# Fitting a two-helix minibinder to a DUF4062 protein

How does a small protein hold on to a surface that is both oily and charged? The site on this DUF4062 domain-containing protein from Companilactobacillus bobalius mixes aromatic and aliphatic side chains with acids and bases, spread over helices and loops. A binder has to cover the nonpolar parts without leaving charges stranded away from water.

The target sequence: MSDKIDFPLNVFISSVMRNDVYPERKRILDIRKGLSEELDKYKFIKKFLLEEDNSSSLPLEQEYLTYLHSCDVILFLIDADYPISEGVSIEIAEARVAEKTRIFYIIPSKDDQKNAAIKHKLISQNEKTYINIKDSSNFVEEIMDDFLSEIVTVYRSKFINFHYNNVS

The starting binder, 79 residues long: GARSAKREALRRAIAVVNTEIQNHLVIAEELIERAKKSGKNKKKWKKALEELFEEIDELFEELEELAEELEEEEEEEEE

The two are predicted to dock like this:
């Protein structure tokens, strides 16, 4: 019986962590850090996020995918200026096979063709839940506003299962 | 016995807290729908939603405490 472990909403955050090839990636890393800090404000949310500033002892990719499989919601943070990284692409595929609730937040490029290409790629993979972020000065706030609104149904469904299984 | 009655009281308390969380989530869904239709007063709707999630967080803490207490009572009975 696993009655106790289904109380929190487990959220996996998929985004590029570190990439020396693209020094301008500070934007997505700052957004990722801000999201981590905002999610920590909610005790009912348990987040899974690889930390960049760990002393080089990052989890093995296999262990990281194990965390993904244990989560209720997968949050994908995509920067439209760059191709989706190999690591994130693997996580998209794994989350799709596992039929996880998936939410994509797209940080826009100034190049409309890149924005269209990312959308087209997600649509072609049958990813129907994606949200374009509009205001560069408020990315974290905009993402959190939308994310909290999107997870209400998921969390409620998890509690419905707990209620029926644990009330005599 | 007294232990059986305590376990049942804990189960009832857990059910009440679960219902309160569900009620808050229903209100949050209604608030989100109104905010989407309005397009105005975003700051007010955001604050109300944040307050609902703060209340849910408190209920979650209470639920964890009750669940831990119920688990302890069940372990003692197995002895």
């Amino acid at each position: 019986m696993s009655d106790k472990i289904d109380f929190p909403l487990n959220v996996f955050i998929s985004s590029v962590m570190r990439n020396d090839v693209y020094p301008e990636r500070k934007r997505i890393l700052d957004i990722r850090k801000g999201l981590s800090e905002e999610l920590d404000k909610y005790k009912f949310i348990k987040k899974f996020l690889l930390e960049e500033d760990n002393s080089s002892s990052l989890p093995l990719e296999q262990e990281y995918l194990t965390y993904l499989h244990s989560c209720d919601v997968i949050l994908f943070l995509i920067d439209a200026d760059y191709p989706i990284s190999e690591g994130v692409s693997i996580e998209i595929a794994e989350a799709r096979v596992a039929e996880k609730t998936r939410i994509f937040y797209i940080i826009p490029s100034k190049d409309d063709q890149k924005n269209a290409a990312i959308k087209h790629k997600l649509i072609s993979q049958n990813e129907k839940t994606y949200i374009n972020i509009k205001d560069s000065s408020n990315f974290v706030e905009e993402i959190m506003d939308d994310f909290l609104s999107e997870i209400v149904t998921v969390y409620r469904s998890k509690f419905i299962n707990f209620h029926y299984n644990n009330v005599s | 016995g007294a232990r059986s009655a305590k376990r049942e009281a804990l189960r009832r308390a857990i059910a009440v807290v679960n219902t309160e969380i569900q009620n808050h989530l229903v209100i949050a869904e209604e608030l989100i729908e109104r905010a989407k239709k309005s397009g105005k007063n975003k700051k007010k709707w955001k604050k109300a939603l944040e307050e609902l999630f703060e209340e849910i967080d408190e209920l979650f803490e209470e639920l964890e405490e009750l669940a831990e207490e119920l688990e302890e009572e069940e372990e003692e009975e197995e002895e």

All structures and outcomes here come from computation, with nothing measured at the bench. Each trial makes substitutions in the binder and is compared with the baseline, the best design up to that point.

## Threonine in place of Glu8, leucine in place of Ala28, tryptophan in place of Glu68

What do these substitutions, spread over both helices, achieve? Predicted binding is about the same, and the baseline stays. Positions 8 and 68 make no lasting contact before or after, and Leu28 rests on target Val152 just as alanine does. The binder shifts, reaching target Ile151 and Lys41 but losing the hydrogen bond from its Glu29 to target Thr153, so gains and losses may cancel.

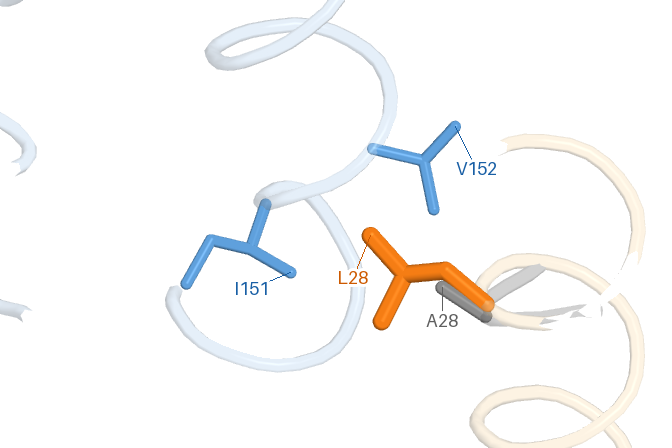
Leucine in place of Ala28 near target Ile151 and Val152, with the old binder laid onto the new pose, the old side chain gray, the new orange and target residues blue. Only one of the repeated predictions is pictured each time, with dashes for its possible hydrogen bonds; the text goes by what most predictions agree on, which may be fewer bonds.

## Alanine in place of Glu8, lysine in place of Phe60, serine in place of Glu64

How does the binder fare with two fewer acids and a lysine in helix 2? It scores below the baseline, with no reliable placement on the target. Glu8 and Glu64 contribute little contact, whereas Phe60 lies against target Phe7, Pro8, Lys43 and Phe44. A positive charge in that largely nonpolar patch is the likeliest cause, though it is not tested alone.

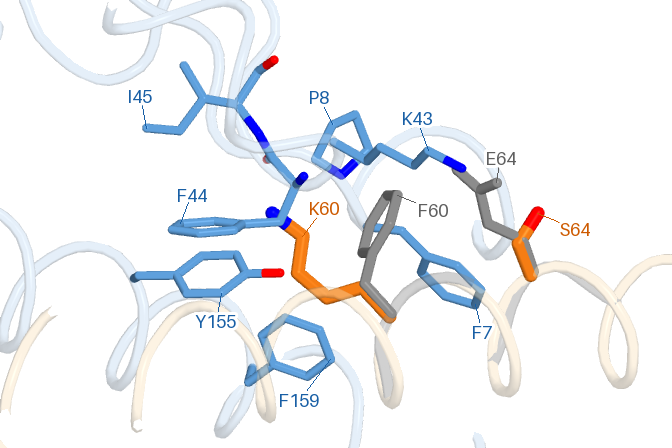
Lysine in place of Phe60 and serine in place of Glu64, laid onto the earlier pose near target Phe7, Pro8, Lys43 and Phe44.

## Tyrosine in place of Lys46

Does an aromatic ring suit this spot in helix 2? The substitution is predicted to weaken binding, and the pose becomes uncertain. Lys46 forms salt bridges with target Glu141 and Asp145. Tyrosine cannot supply that charge, and its bulky ring may also be hard to accommodate.

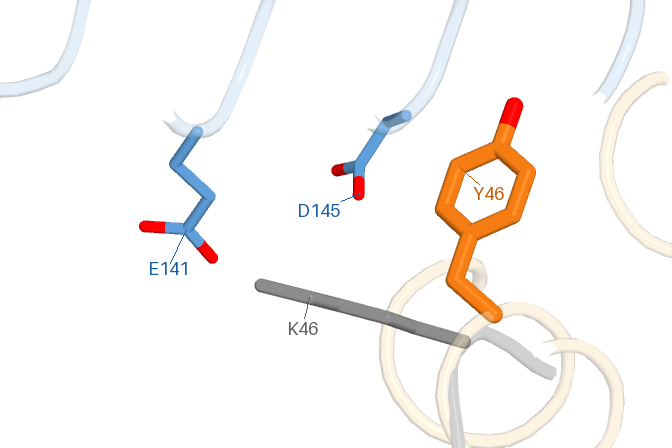
Tyrosine in place of Lys46, laid onto the earlier pose beside target Glu141 and Asp145.

## Histidine in place of Lys46, phenylalanine in place of Leu63, glutamine in place of Glu71

What about three substitutions along helix 2? They score level with the baseline and are not kept. In a shifted pose, His46 gives up the salt bridges but hydrogen-bonds to target Tyr42 and packs against it and Leu148. Phe63 keeps target Phe159 and Phe162, trading Phe7 for His163 and Val167, while position 71 stays clear. The charge at 46 therefore seems replaceable when other contacts compensate.

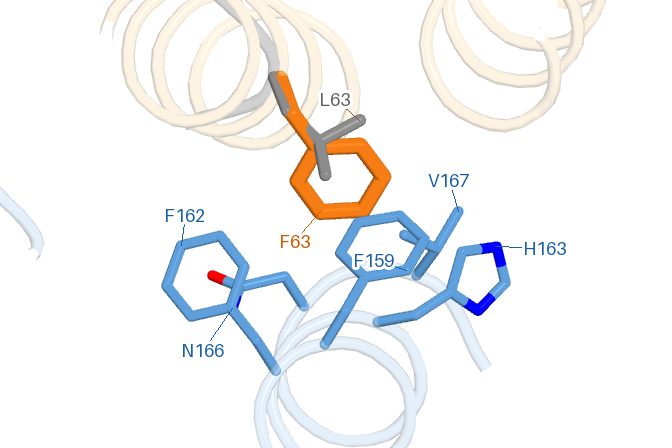
Phenylalanine in place of Leu63 near target Phe159, Phe162, His163 and Val167, with the old binder laid onto the new pose.

## Lysine in place of Ile56

Can the middle of helix 2 take a positive charge here? Predicted binding is weaker, and no dependable pose emerges. Ile56 packs against target Phe44. Lysine has a greasy stem, but its charged tip needs water or an acidic partner, which that ring probably denies it.

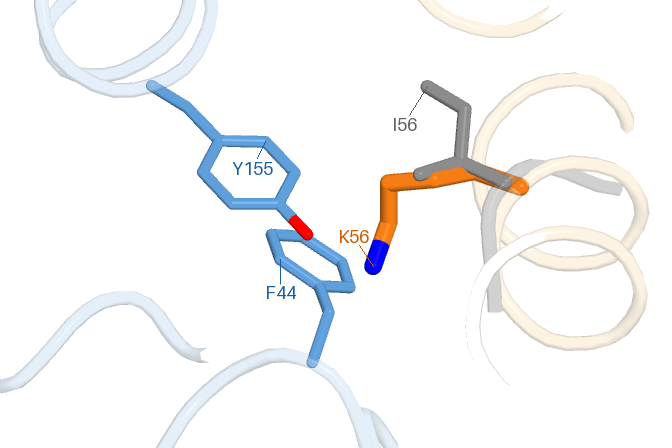
Lysine in place of Ile56, laid onto the earlier pose near target Phe44 and Tyr155.

## Arginine in place of Ala35

And a positive charge late in helix 1? This is a predicted gain, and it becomes the baseline. Ala35 has no lasting contact with the target, but arginine reaches far enough to form a salt bridge with target Asp145 and a hydrogen bond to Ser149. The benefit plausibly comes from adding polar partners without sacrificing an existing contact.

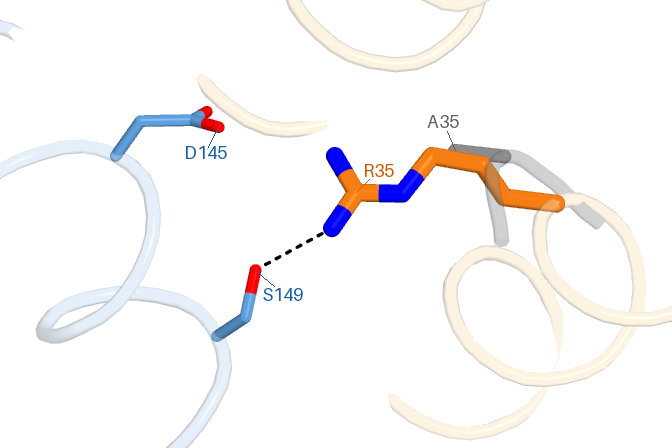
Arginine in place of Ala35, with target Asp145 and Ser149.

## Glutamine in place of Glu64

Does removing this charge from helix 2 matter? Predicted binding is essentially unchanged, so the baseline stands. Glu64 has no regular partner, and the similarly sized glutamine only grazes target Phe7.

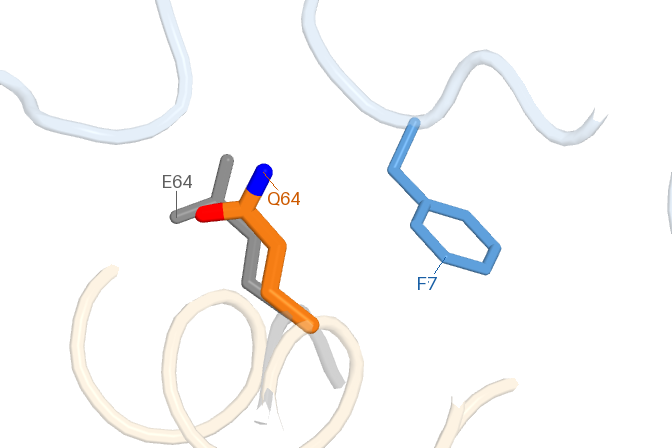
Glutamine in place of Glu64, with target Phe7.

## Isoleucine in place of Gln22, phenylalanine in place of Ile32, glutamine in place of Glu64

What happens when two substitutions in helix 1 accompany that same glutamine? The set is predicted to strengthen binding, and all three enter the baseline. Gln22 touches target Phe159 and Ile160 and hydrogen-bonds to the Phe159 backbone. Isoleucine loses the bond but packs against both residues and Arg156. Phe32 keeps target Ser149 and Val152 and adds Leu148.

Binder Glu29 also settles against target Thr153 and Arg156, although Arg35 loses its hydrogen bond. Since Gln64 makes little difference alone and still only brushes target Phe7, fuller packing along helix 1 is the likely explanation. The shares of Ile22 and Phe32 cannot be separated.

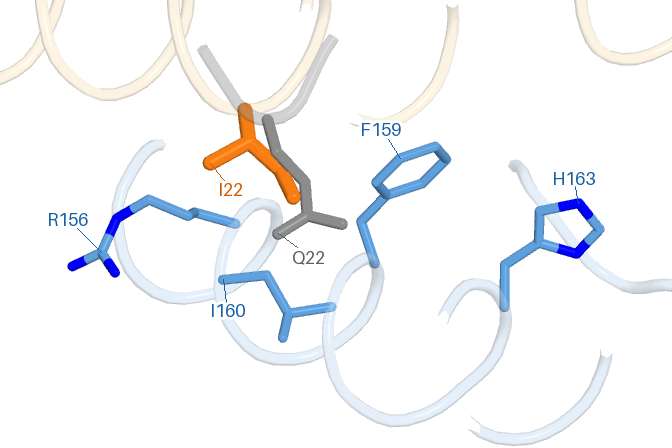
Isoleucine in place of Gln22, with target Arg156, Phe159, Ile160 and His163.

## Serine in place of Ala15, valine in place of Ala28, glutamine in place of Glu30

How do three modest substitutions in helix 1 play out? They bring a large predicted loss and are dropped. Ser15 newly grazes target Tyr164 and Val167, position 28 trades a faint touch on Val152 for one on Leu148, and position 30 stays clear. These contacts explain little, but the pose shifts, taking binder Ile21 and Ile22 off target Phe159. Serine and valine both favor helices less than alanine, which may contribute.

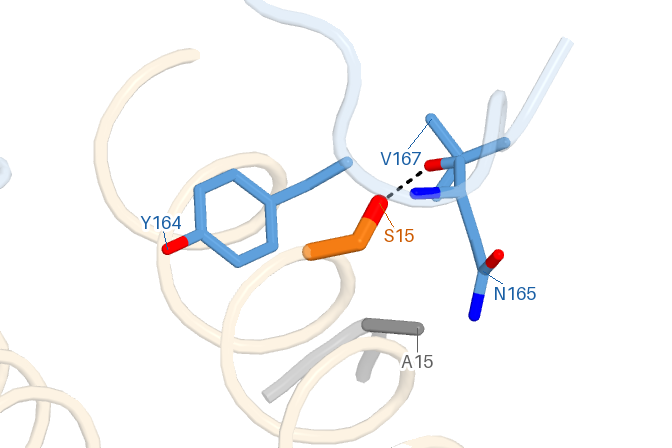
Serine in place of Ala15, with target Tyr164, Asn165 and Val167.

## Lysine in place of Arg11

Does it matter which base sits early in helix 1? The variant scores about even with the baseline and is not adopted. Neither side chain holds on to the target, and the charge is preserved. Elsewhere, binder Glu71 gains a salt bridge with target Lys4 while helix 1 loses a little packing.

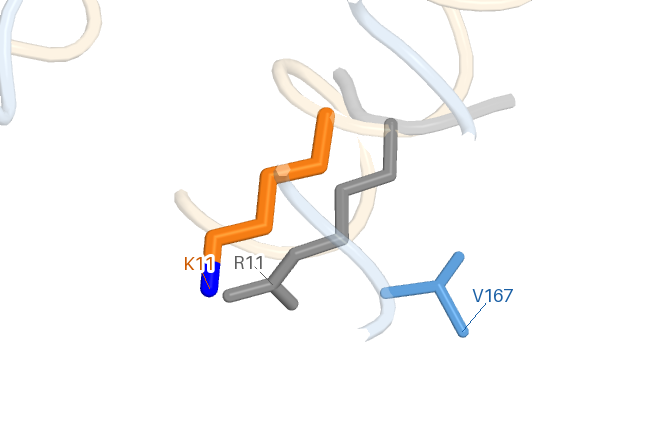
Lysine in place of Arg11, with target Val167.

## Threonine in place of Asn18

What does a branched polar side chain do at this point in helix 1? Predicted binding holds steady, as does the baseline. Asn18 lies against target Phe159, and threonine touches both that ring and Phe162. An added contact evidently need not bring a gain.

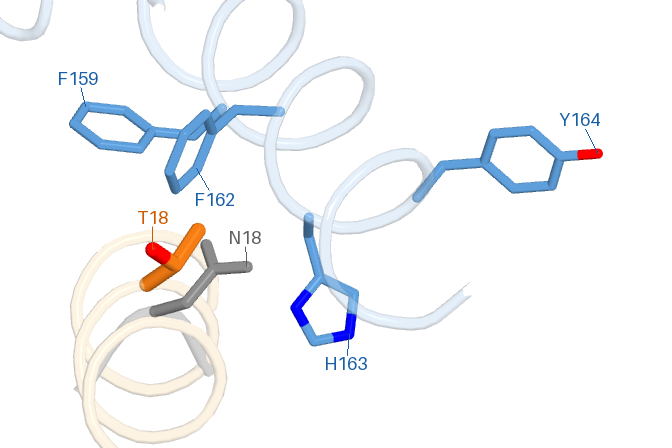
Threonine in place of Asn18, with target Phe159, Phe162, His163 and Tyr164.

## Alanine in place of Val26, glutamate in place of Phe53, arginine in place of Glu71

What follows from trimming one side chain and altering two charges? The design scores far below the baseline and has no trustworthy pose. Val26 and Glu71 only skim target Arg156 and Lys4, but Phe53 nestles among target Tyr42, Phe44, Leu148 and Val152. Exchanging that ring for an acid probably does most of the harm, although the trial cannot prove it.

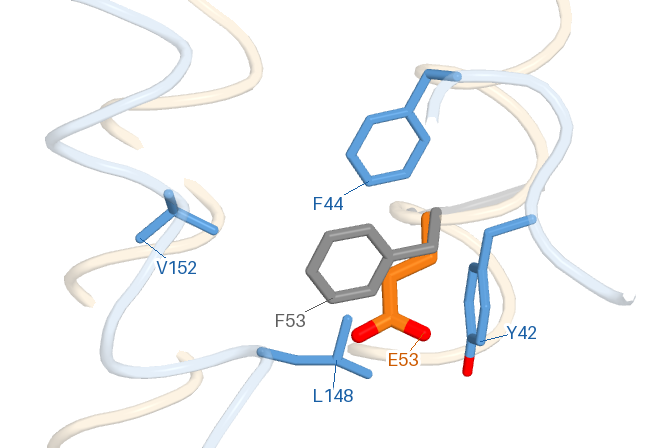
Glutamate in place of Phe53, laid onto the earlier pose among target Tyr42, Phe44, Leu148 and Val152.

## Methionine in place of Arg11, valine in place of Phe53, asparagine in place of Asp57

What if all three replacements are uncharged? Predicted binding is much weaker, and the set is discarded. The pose shifts, and Val53 retains only target Tyr42 from the cluster around Phe53. Asp57 hydrogen-bonds to the backbone of target Lys43 and Phe44, whereas asparagine bonds to that of Lys41 and Lys43. Met11 picks up target Asn166. Position 53 may need size as well as nonpolar character, but the altered loop contacts could also be responsible.

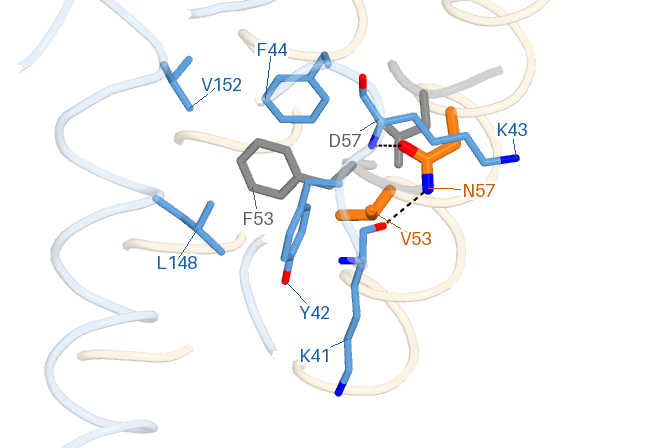
Asparagine in place of Asp57 and valine in place of Phe53, with target Lys41, Tyr42, Lys43, Phe44, Leu148 and Val152.

## Leucine in place of Phe60

How does an aliphatic side chain compare with the ring here? It is predicted to weaken binding sharply, so Phe60 stays. Leucine contacts target Phe159 instead of Phe7, Pro8, Lys43 and Phe44. Binder Asp57 and Glu61 also lose packing against target Tyr42 and Lys43, respectively. With only one substitution involved, this suggests that being hydrophobic is not enough to hold these loops.

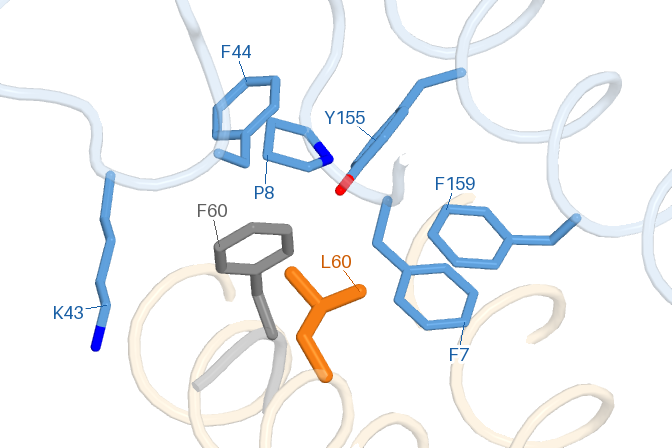
Leucine in place of Phe60, with target Phe7, Pro8, Lys43, Phe44 and Phe159.

## Glutamine in place of Glu71

Does the charge near the end of helix 2 count? There is no clear predicted change, and the baseline remains. Glu71 makes only glancing contact with target Lys4 and glutamine makes nothing lasting, so little appears to be at stake.

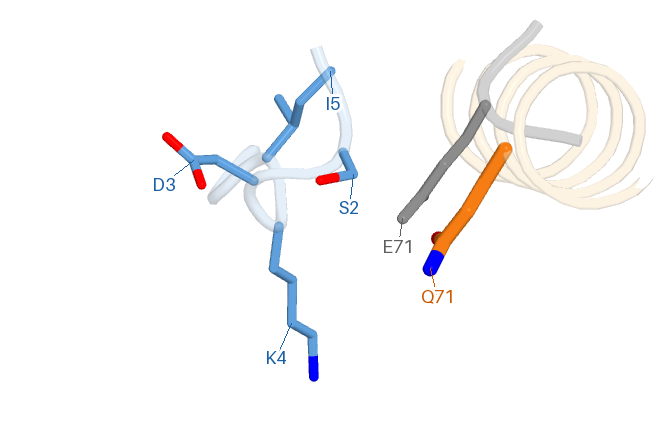
Glutamine in place of Glu71, with target Ser2, Asp3, Lys4 and Ile5.

## Methionine in place of Lys46, arginine in place of Phe60, valine in place of Leu70

What comes of moving a positive charge along helix 2 and shortening a leucine? The result is a large predicted loss, and nothing is kept. Met46 exchanges the salt bridge with target Glu141 for packing on Tyr42, Phe44 and Leu148. Arg60 keeps target Phe7 and adds Phe162, but leaves Pro8, Lys43 and Phe44. Position 70 stays out of contact. The pose shifts and helix 1 loses packing too, so blame cannot be assigned to one substitution.

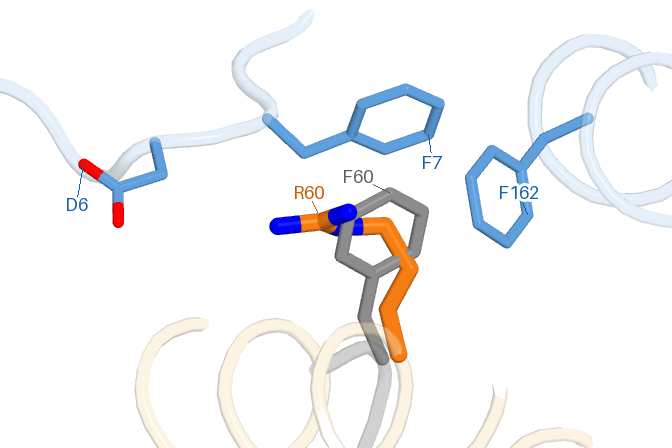
Arginine in place of Phe60 near target Asp6, Phe7 and Phe162, with the old binder laid onto the new pose.

## Threonine in place of Asn18, lysine in place of Glu51, valine in place of Phe60

How does valine at 60 fare in this company? The design scores about the same as the baseline, which is retained. Val60 keeps target Phe7 and gains Phe159, losing the ring's other partners. Thr18 extends from target Phe159 to Phe162 and His163, position 51 remains out of contact, and binder Lys42 pairs with target Asp145. The contacts do not readily explain why this set is tolerated when leucine alone is not, but an aromatic ring at 60 is not an absolute requirement.

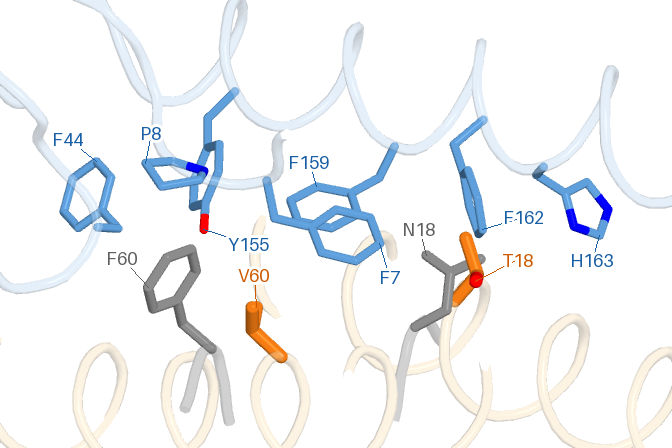
Valine in place of Phe60 and threonine in place of Asn18, with target Phe7, Phe44, Phe159, Phe162 and His163.

## The resulting design

The best design carries isoleucine in place of Gln22, phenylalanine in place of Ile32, arginine in place of Ala35 and glutamine in place of Glu64. It scores far above the starting binder, with a confidently predicted interface.

Its sequence: GARSAKREALRRAIAVVNTEIINHLVIAEELFERRKKSGKNKKKWKKALEELFEEIDELFEELQELAEELEEEEEEEEE

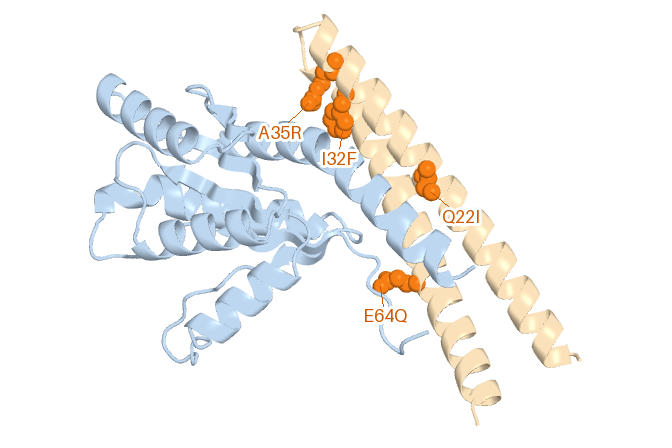
The whole final complex, with the target pale blue, the binder pale orange and side chains that differ from the start as orange spheres.

## What does this target want from a binder?

The predictions favor nonpolar coverage from both helices. On helix 1, Ile21, Ile22, Leu25 and Phe32 cover the target's helical face from Leu148 to Ile160, with Ile22 and Phe32 supported only as a pair. On helix 2, they favor a large ring at 53 among target Tyr42, Phe44, Leu148 and Val152, and a nonpolar side chain at 56 against Phe44. Phenylalanine is the safest choice at 60, beside target Phe7 and Pro8, although valine passes in one combination.

Around this core, the favored design matches charges: binder Glu29 with target Arg156, Lys46 with Glu141, and Glu61 with Lys43, while Asp57 hydrogen-bonds to the loop backbone. Arginine at 35 gives a predicted gain by reaching target Asp145, though that bridge is not a steady feature of the final model.

The predictions argue against charges at 53, 56 and 60, with the evidence cleanest at 56, and against tyrosine at 46 or leucine at 60. Conservative substitutions at 11, 18, 64 and 71 make little predicted difference.